Substitutions in a minibinder against a cyanobacterial plasmid stabilization system protein

The target is a plasmid stabilization system protein from Cyanobacteriota.

Target sequence: MILQAGLIVKIRISRSANKFLEKLDANSRKSVLTKIGILKTCLETQNVYPPEELDIKKLKGELKGFSRIRVGKMRVIFEIGKETDQIFIYEINFRGNIYD

Starting binder sequence: QKVYKSLDEFNEDAKKRISEALESGASDEELISLLSNYGFIVFYPDFEGASESELPVRVDNLYDGGSVDFSGKSISEIKELLREALQ

Modelled complex:
């Protein structure tokens, strides 16, 4: 019928996260993209709880409201829009450079 | 649901389907949906100075090693590449 078995989820990306993706080696970029793709699919199928393999953690303090996905030594900092129809990628970086 | 024998077959099917959609006047949303079906992730801008048309700023191939050369390109760049190839 219509492709609305779930939501159509848009992924928005910050300038810094976009630049980080461009500078990554192909294997590392693929690993990050795979995790982001799984998150998108999970939301579009209205899965209430993301798979544990994403290792999502809600952040506290100044970053309250944001969550992170662990990808090896990298972290993807994101927020899900109020209507669960958007993912906002705010930052992607190595573990030691952010949010320790 | 199609089963592909090789990555080359997948890439050629993706190019064909996307080109056909463009020729038939598919909307950006239809093209983006088609790209998603072929394992691309579409990113929209979340920064000042981005287009008001909400055009994607990058599209990335999820499948490493593919020969479909759309990774890292905006939807506008992809449309231009397809239009040039269709001339």
């Amino acid at each position: 019928m219509i492709l609305q078995a779930g939501l159509i989820v848009k992924i928005r990306i910050s300038r810094s996260a976009n630049k980080f993706l461009e500078k990554l080696d192909a294997n590392s970029r693929k690993s990050v993209l795979t995790k982001i793709g799984i998150l998108k699919t999970c939301l579009e199928t209205q899965n209430v709880y993301p798979p544990e393999e994403l290792d999502i953690k809600k952040l506290k303090g100044e970053l309250k409201g944001f969550s992170r996905i662990r990808v090896g030594k990298m972290r993807v900092i994101f927020e899900i829009g109020k209507e669960t129809d958007q993912i906002f990628i705010y930052e992607i970086n190595f573990r030691g450079n952010i949010y320790d | 649901q199609k089963v592909y024998k090789s990555l080359d077959e997948f890439n050629e099917d993706a190019k064909k389907r996307i080109s056909e959609a463009l020729e038939s006047g598919a909307s950006d949303e239809e093209l983006i949906s088609l790209l998603s079906n072929y394992g691309f992730i579409v990113f929209y801008p979340d920064f000042e100075g981005a287009s008001e048309s909400e055009l994607p700023v990058r599209v990335d191939n999820l499948y490493d090693g593919g020969s479909v050369d759309f990774s890292g390109k905006s939807i506008s760049e992809i449309k231009e590449l397809l239009r040039e190839a269709l001339q």

All structures and outcomes here are predictions, with no affinity measurements behind them.

Design 1 makes the substitutions F47P, D64N and V68I in the starting binder, and the modelled interface improves. Phe47 lay against target Arg15, whereas the proline in this loop meets target Arg12 and Phe88. Asn64 gives up a contact with target Lys30, but the neighbouring Gly65 gains a backbone hydrogen bond to target Arg29. Position 68 stays off the interface. No substitution can be credited alone, and all three enter the template, the best design so far, on which each new design is built and judged.

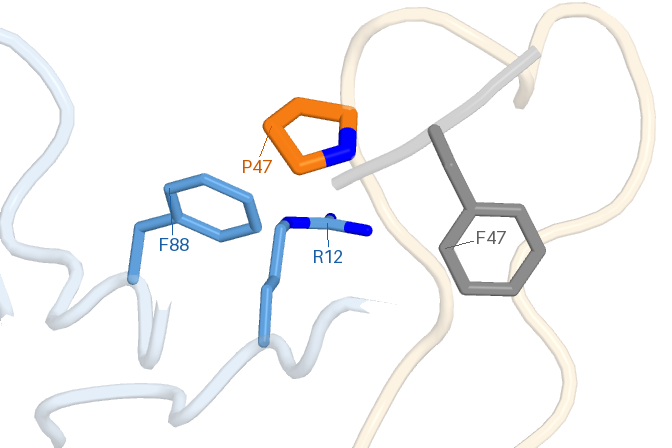
F47P near target Arg12 and Phe88, with the old binder laid onto the new pose, the old side chain gray, the new one orange and target residues blue. These views use one predicted model apiece and draw its polar contacts as dashes; only those that persist from model to model count as bonds in the text.

With F43I, R58S and S67D, design 2 sees the modelled interface deteriorate sharply. Binder Phe43, on the first strand, spans a hydrophobic patch of target Ile11, Ile13, Leu21, Leu33 and Ile36; isoleucine reaches only the first two. On the second strand, Ser58 loses the arginine's hydrogen bond to target Asn18 and its packing against Leu21. The binder shifts, perhaps because the shorter side chains leave this surface underfilled.

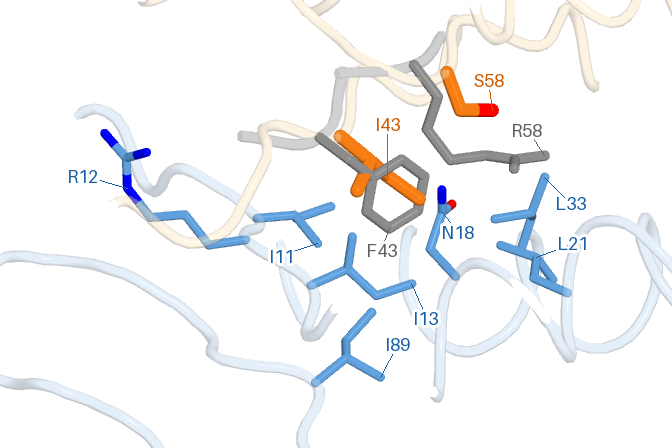
F43I and R58S beside target Ile11, Ile13, Asn18, Leu21 and Leu33.

Design 3 carries V42E, D60P and L62F. The modelled interface deteriorates severely, and no reliable binding pose emerges. In the template, Asp60 and Leu62 both rest on target Leu33. Proline lacks a backbone amide hydrogen and may disturb the binder's second strand.

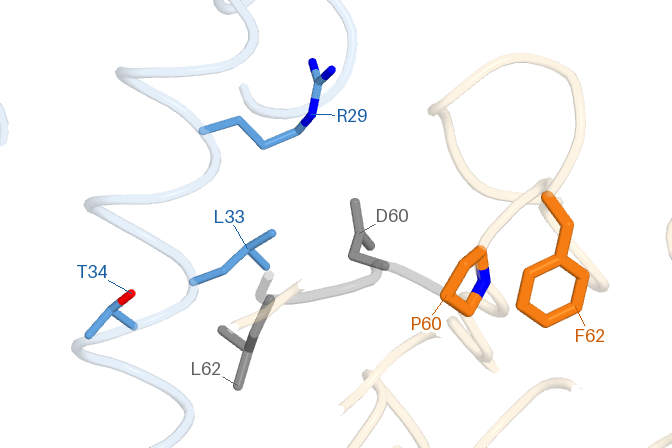
L62F and D60P, laid onto the template's pose, near target Arg29, Leu33 and Thr34.

Design 4 combines R58S, D60P and L62K, and the modelled interface deteriorates markedly. Ser58 still hydrogen-bonds to target Asn18 but does not reach Leu21. Pro60 stays on target Leu33, while Lys62 leaves it and only grazes target Lys30. Binder Phe43 also loses target Ile36, so thinner hydrophobic packing is a plausible cause.

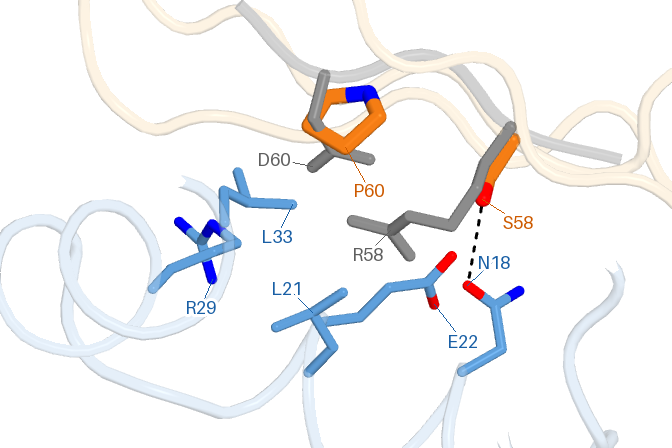
R58S and D60P with target Asn18, Leu21, Arg29 and Leu33.

F43M, R58F and Y63H make up design 5, whose modelled interface deteriorates greatly. Met43 misses target Leu21 and Ile36, which the ring reached. Phe58 settles against target Arg29 and Leu33, with no side-chain donor for Asn18, and His63 makes no lasting contact. Extra hydrophobicity at position 58 apparently does not offset these losses.

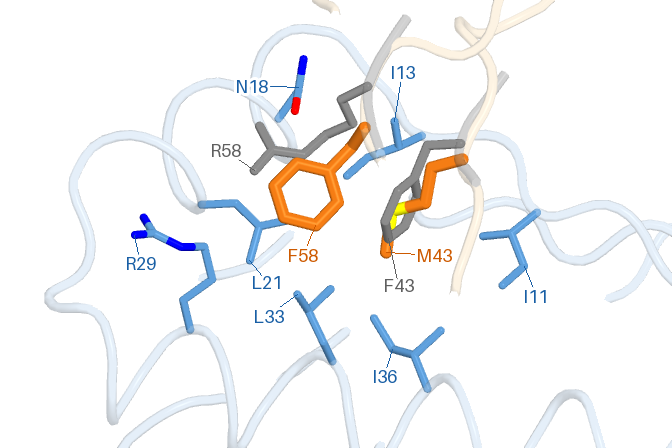
F43M and R58F among target Ile11, Ile13, Asn18, Leu21, Arg29 and Leu33.

In design 6, with F43L, Y44Q and R58N, the modelled interface deteriorates so far that the binder cannot be placed with confidence. The template's Tyr44 lies against target Lys10 and Arg12, and its backbone pairs with target Ile11 and Ile13, strand to strand. Changing it along with Phe43 and Arg58 probably disturbs several anchors at once.

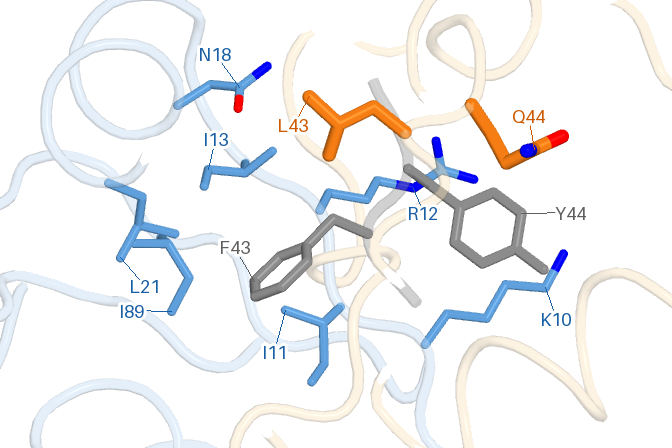
F43L and Y44Q, superimposed on the template's pose, by target Lys10, Ile11, Arg12 and Ile13.

Design 7 introduces Y44K, V59D and L62N. Its modelled interface deteriorates heavily, leaving no dependable pose. Lys44 would bring positive charge beside target Lys10 and Arg12. Binder Val59 has no regular target contact, so any harm from aspartate there may act through the binder's fold.

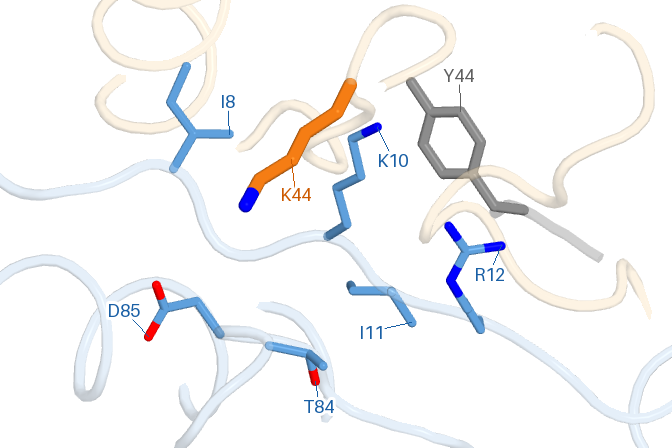
Y44K, laid onto the template's pose, near target Lys10, Arg12 and Asp85.

For design 8 the substitutions are I41W, Y44G and D60Y, and the modelled interface deteriorates drastically, with the pose uncertain. Glycine removes the side chain that covered target Lys10 and Arg12 and may loosen the pairing strand. Binder Ile41 and Asp60 both touched target Leu33, where two large rings could be crowded.

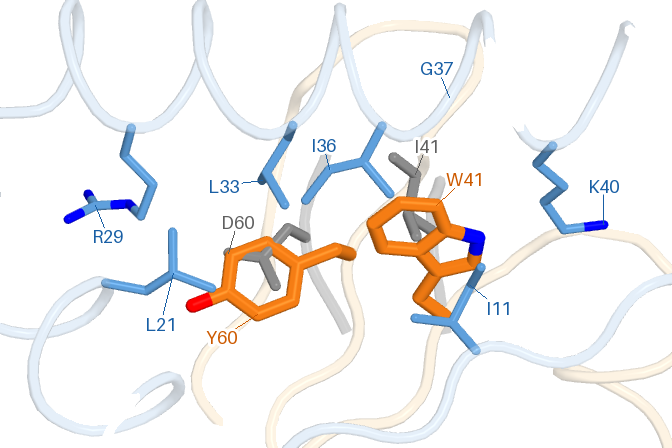
I41W and D60Y around target Arg29, Leu33, Ile36 and Gly37.

Design 9 carries E52N, V57S and L62K. The modelled interface improves, although the substituted residues' contacts hardly change: Asn52 stays clear of the target, Ser57 skims target Ile13 and Asn18, and Lys62 rests on target Leu33 as leucine did. The gains lie in a binder loop, where Gly49 and Ser53 form backbone hydrogen bonds to target Arg15 and Arg12 respectively, while Pro47 loses target Phe88. The benefit may therefore be indirect, and L62K, also present in design 4, is tolerated here. This design becomes the template.

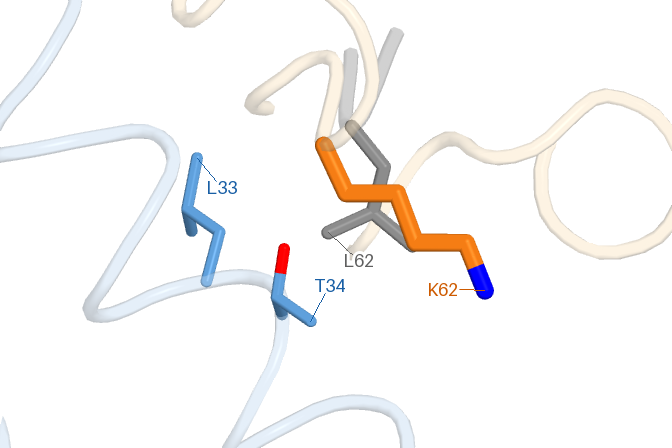
L62K next to target Leu33 and Thr34.

With D60Y, G65E and S67I, the modelled interface of design 10 deteriorates steeply. Tyr60 adds a hydrogen bond to target Asn18 and packing on Leu21 and Arg29, but Glu65 loses the backbone bond to that arginine. Binder Asp46 and Gly49 lose their backbone bonds to target Ile13 and Arg15. The new side-chain contacts seem a poor exchange.

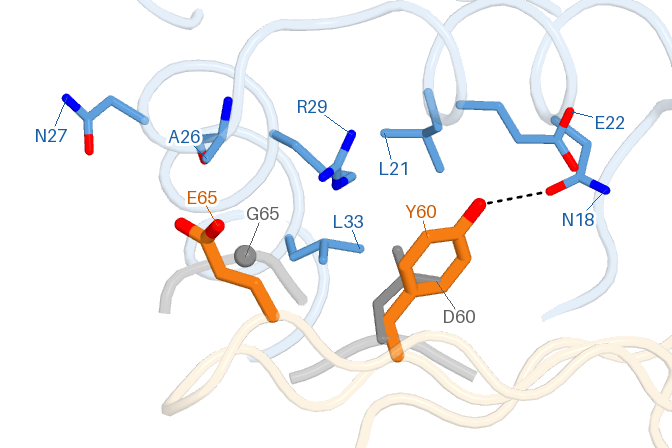
D60Y and G65E with target Asn18, Leu21, Ala26, Arg29 and Leu33.

Design 11 combines L7E, N11L and G66F, and the modelled interface improves. Positions 7 and 11 lie in the binder's first helix and position 66 in its third strand; none holds a contact with the target before or after. Binder Ser67 now packs against target Arg29, but the contacts otherwise leave the result unexplained. All three substitutions join the template.

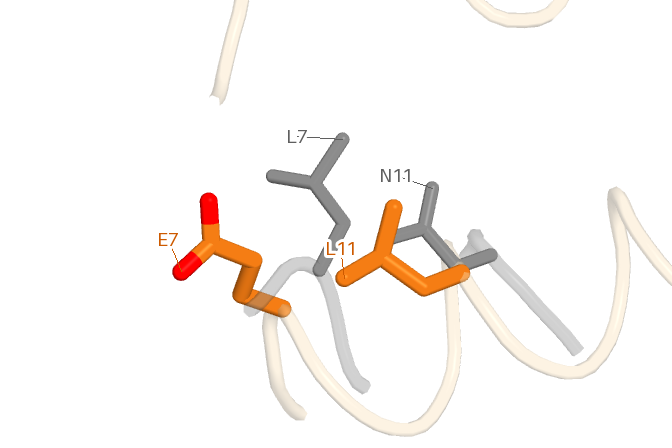
L7E and N11L, with no target residue near enough to draw.

R58K, D69N and S71N define design 12, in which the modelled interface deteriorates strongly. Asn69 replaces a like-charge approach to target Glu22 with a hydrogen bond, and Lys58 keeps the bond to target Asn18. However, lysine loses the arginine's packing on target Leu21 and Glu22, and the binder moves. Positive charge alone seems insufficient at position 58.

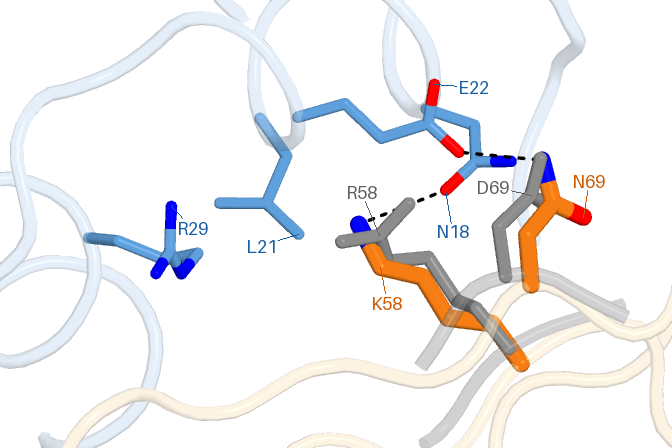
R58K and D69N facing target Asn18, Leu21, Glu22 and Arg29.

Design 13 introduces R58W, K62N and Y63F. The modelled interface deteriorates substantially, and the binder adopts a different pose. Trp58 lies against target Ile11, Leu33, Ile36, Gly37 and Lys40, away from the arginine's site, while Asn62 leaves target Leu33. The large ring may be drawn to the patch that binder Phe43 normally covers.

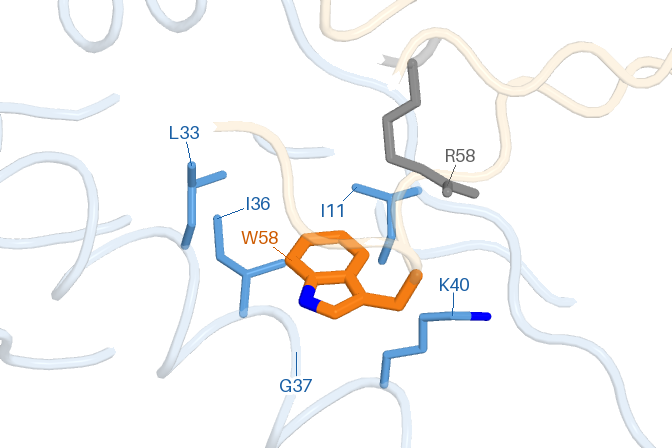
R58W, with the old binder laid onto the new pose, by target Ile11, Leu33, Ile36, Gly37 and Lys40.

In design 14, with F43M, Y44G and E54D, the modelled interface deteriorates severely and yields no trustworthy pose. Both aromatic side chains of the pairing strand are gone. Binder Glu54 forms salt bridges from its loop to target Lys10 and Arg12, which the shorter aspartate may struggle to reach.

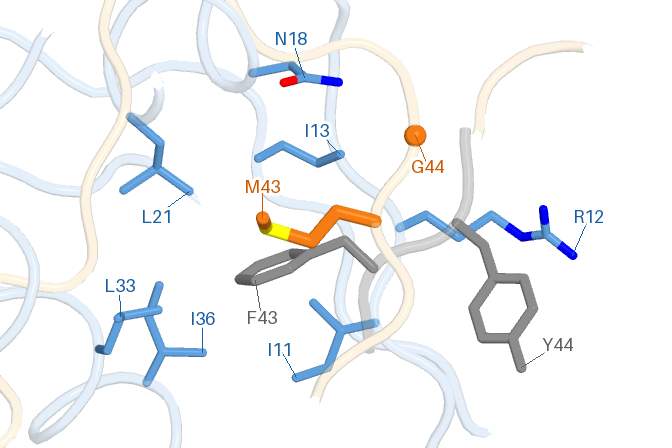
F43M and Y44G, overlaid on the template's pose, near target Ile11, Arg12, Ile13 and Leu33.

Design 15 has Y44K, S57L and Y63F, and its modelled interface deteriorates greatly, with no secure placement. As in design 7, repulsion between Lys44 and target Lys10 and Arg12 is plausible. The other two positions made only glancing contacts, though their effects cannot be separated.

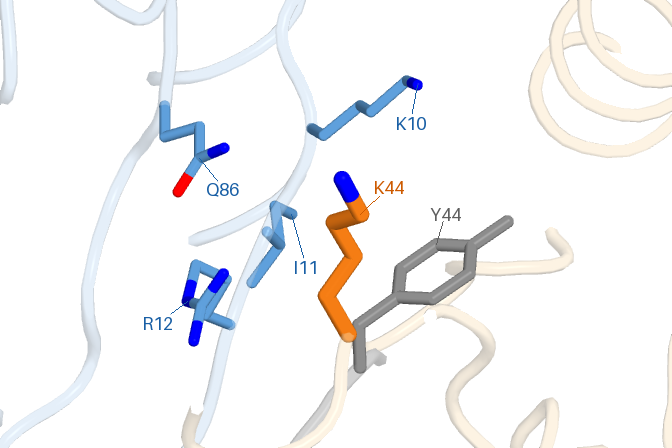
Y44K beside target Lys10, Ile11, Arg12 and Gln86.

Design 16 makes S53G, Y63I and N64D, which restores the starting residue at position 64. The modelled interface deteriorates sharply. Ile63 gains a backbone hydrogen bond to target Lys30, but Gly53 loses the one to target Arg12, and binder Gly65 the one to target Arg29. These loop residues may matter through the backbone shape they support.

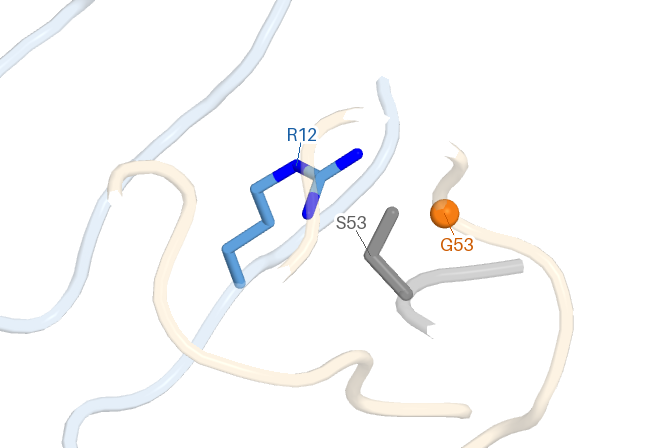
S53G next to target Arg12.

With F43Y, Y44F and S57L in design 17, the modelled interface deteriorates markedly. Phe44 keeps the tyrosine's contacts, Leu57 packs against target Asn18, and Tyr43 loses only target Ile36. A hydroxyl may be costly in the hydrophobic patch, but such small contact changes do not explain the size of the drop.

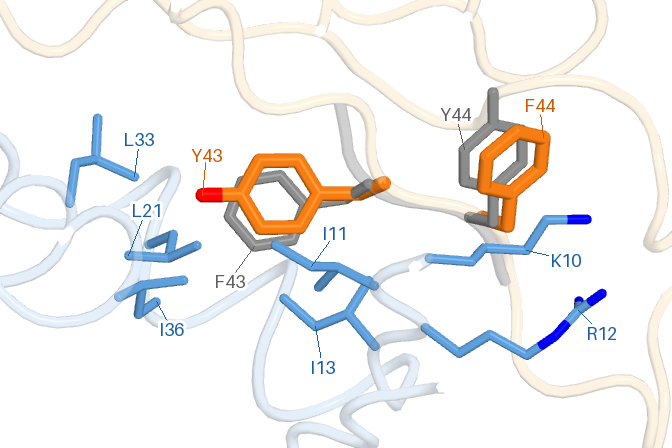
F43Y and Y44F with target Lys10, Ile11, Arg12, Ile13, Leu33 and Ile36.

Design 18 combines F43Y, E54D and R58Q. Here the modelled interface deteriorates heavily, and the pose is unresolved. Likely strains include a polar group at the hydrophobic patch, a shorter reach to target Lys10 and Arg12, and the missing arginine over target Leu21 and Glu22.

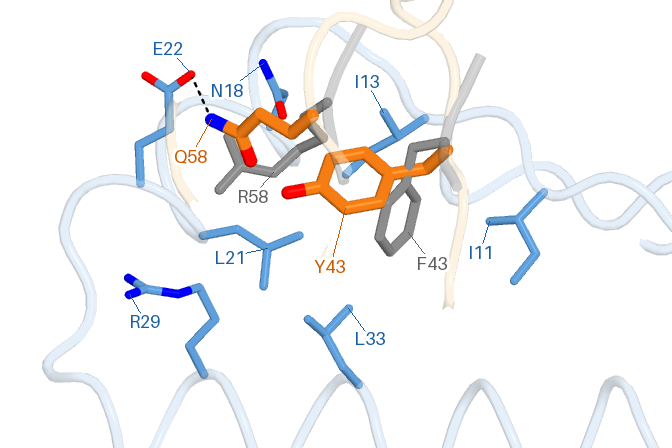
F43Y and R58Q among target Ile11, Ile13, Asn18, Leu21 and Glu22.

Design 19 carries P45E, S53D and Y63Q, and the modelled interface deteriorates drastically, without a credible pose. Binder Pro45 and Ser53 both made backbone hydrogen bonds to target Arg12. Acidic side chains might seem suited to that arginine, but they may alter the backbone shape that presents those bonds.

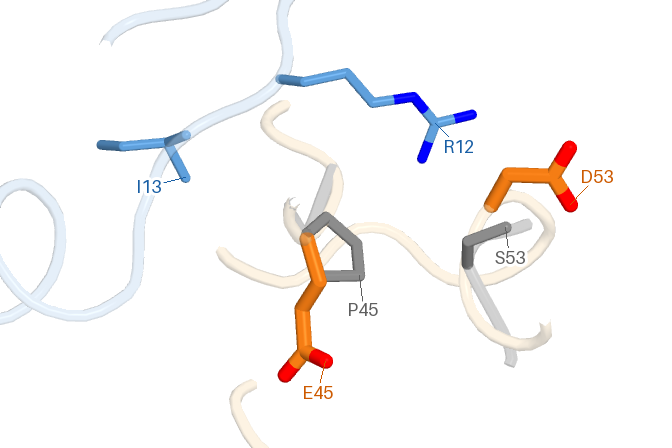
P45E and S53D, laid onto the template's pose, near target Arg12 and Ile13.

The best design overall is design 11, which carries L7E, N11L, F47P, E52N, V57S, L62K, D64N, G66F and V68I. Its modelled interface improves greatly on the starting binder's and is predicted with confidence.

Final binder sequence: QKVYKSEDEFLEDAKKRISEALESGASDEELISLLSNYGFIVFYPDPEGASNSELPSRVDNKYNGFSIDFSGKSISEIKELLREALQ

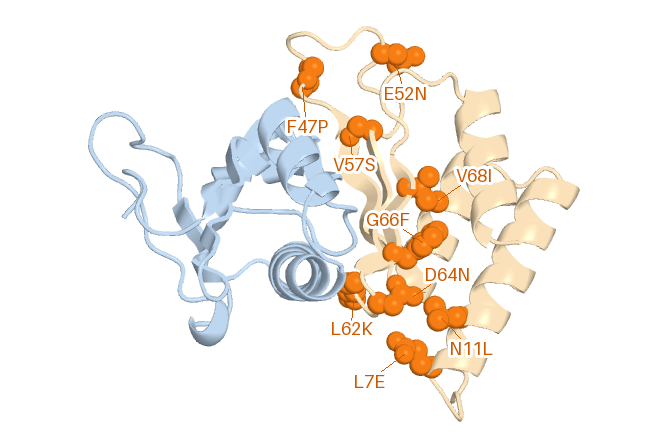
The whole final complex, with the target pale blue, the binder pale orange and side chains that differ from the start as orange spheres.

The predictions favor a binder that pairs its backbone, through Tyr44 and Asp46, with target Ile11 and Ile13, and places a nonpolar ring, Phe43, on the adjoining hydrophobic patch. Target Lys10 and Arg12 suit the binder's aromatic Tyr44 and long, acidic Glu54, with binder Pro45, Pro47 and Ser53 further enclosing Arg12. Binder position 58 favors arginine, which both hydrogen-bonds to target Asn18 and lies across Leu21 and Glu22. Binder Ile41, Asp60 and Lys62 surround target Leu33, while Asp60 forms a salt bridge and Gly65 a backbone bond with target Arg29.

The predictions disfavor replacing binder Phe43, Tyr44, Glu54 or Arg58, even conservatively, putting proline or tyrosine at position 60, and altering loop residues Ser53 or Tyr63. Because substitutions always come in groups, each preference is an inference. The designs with predicted gains keep the central contacts and vary the rim or positions away from the target.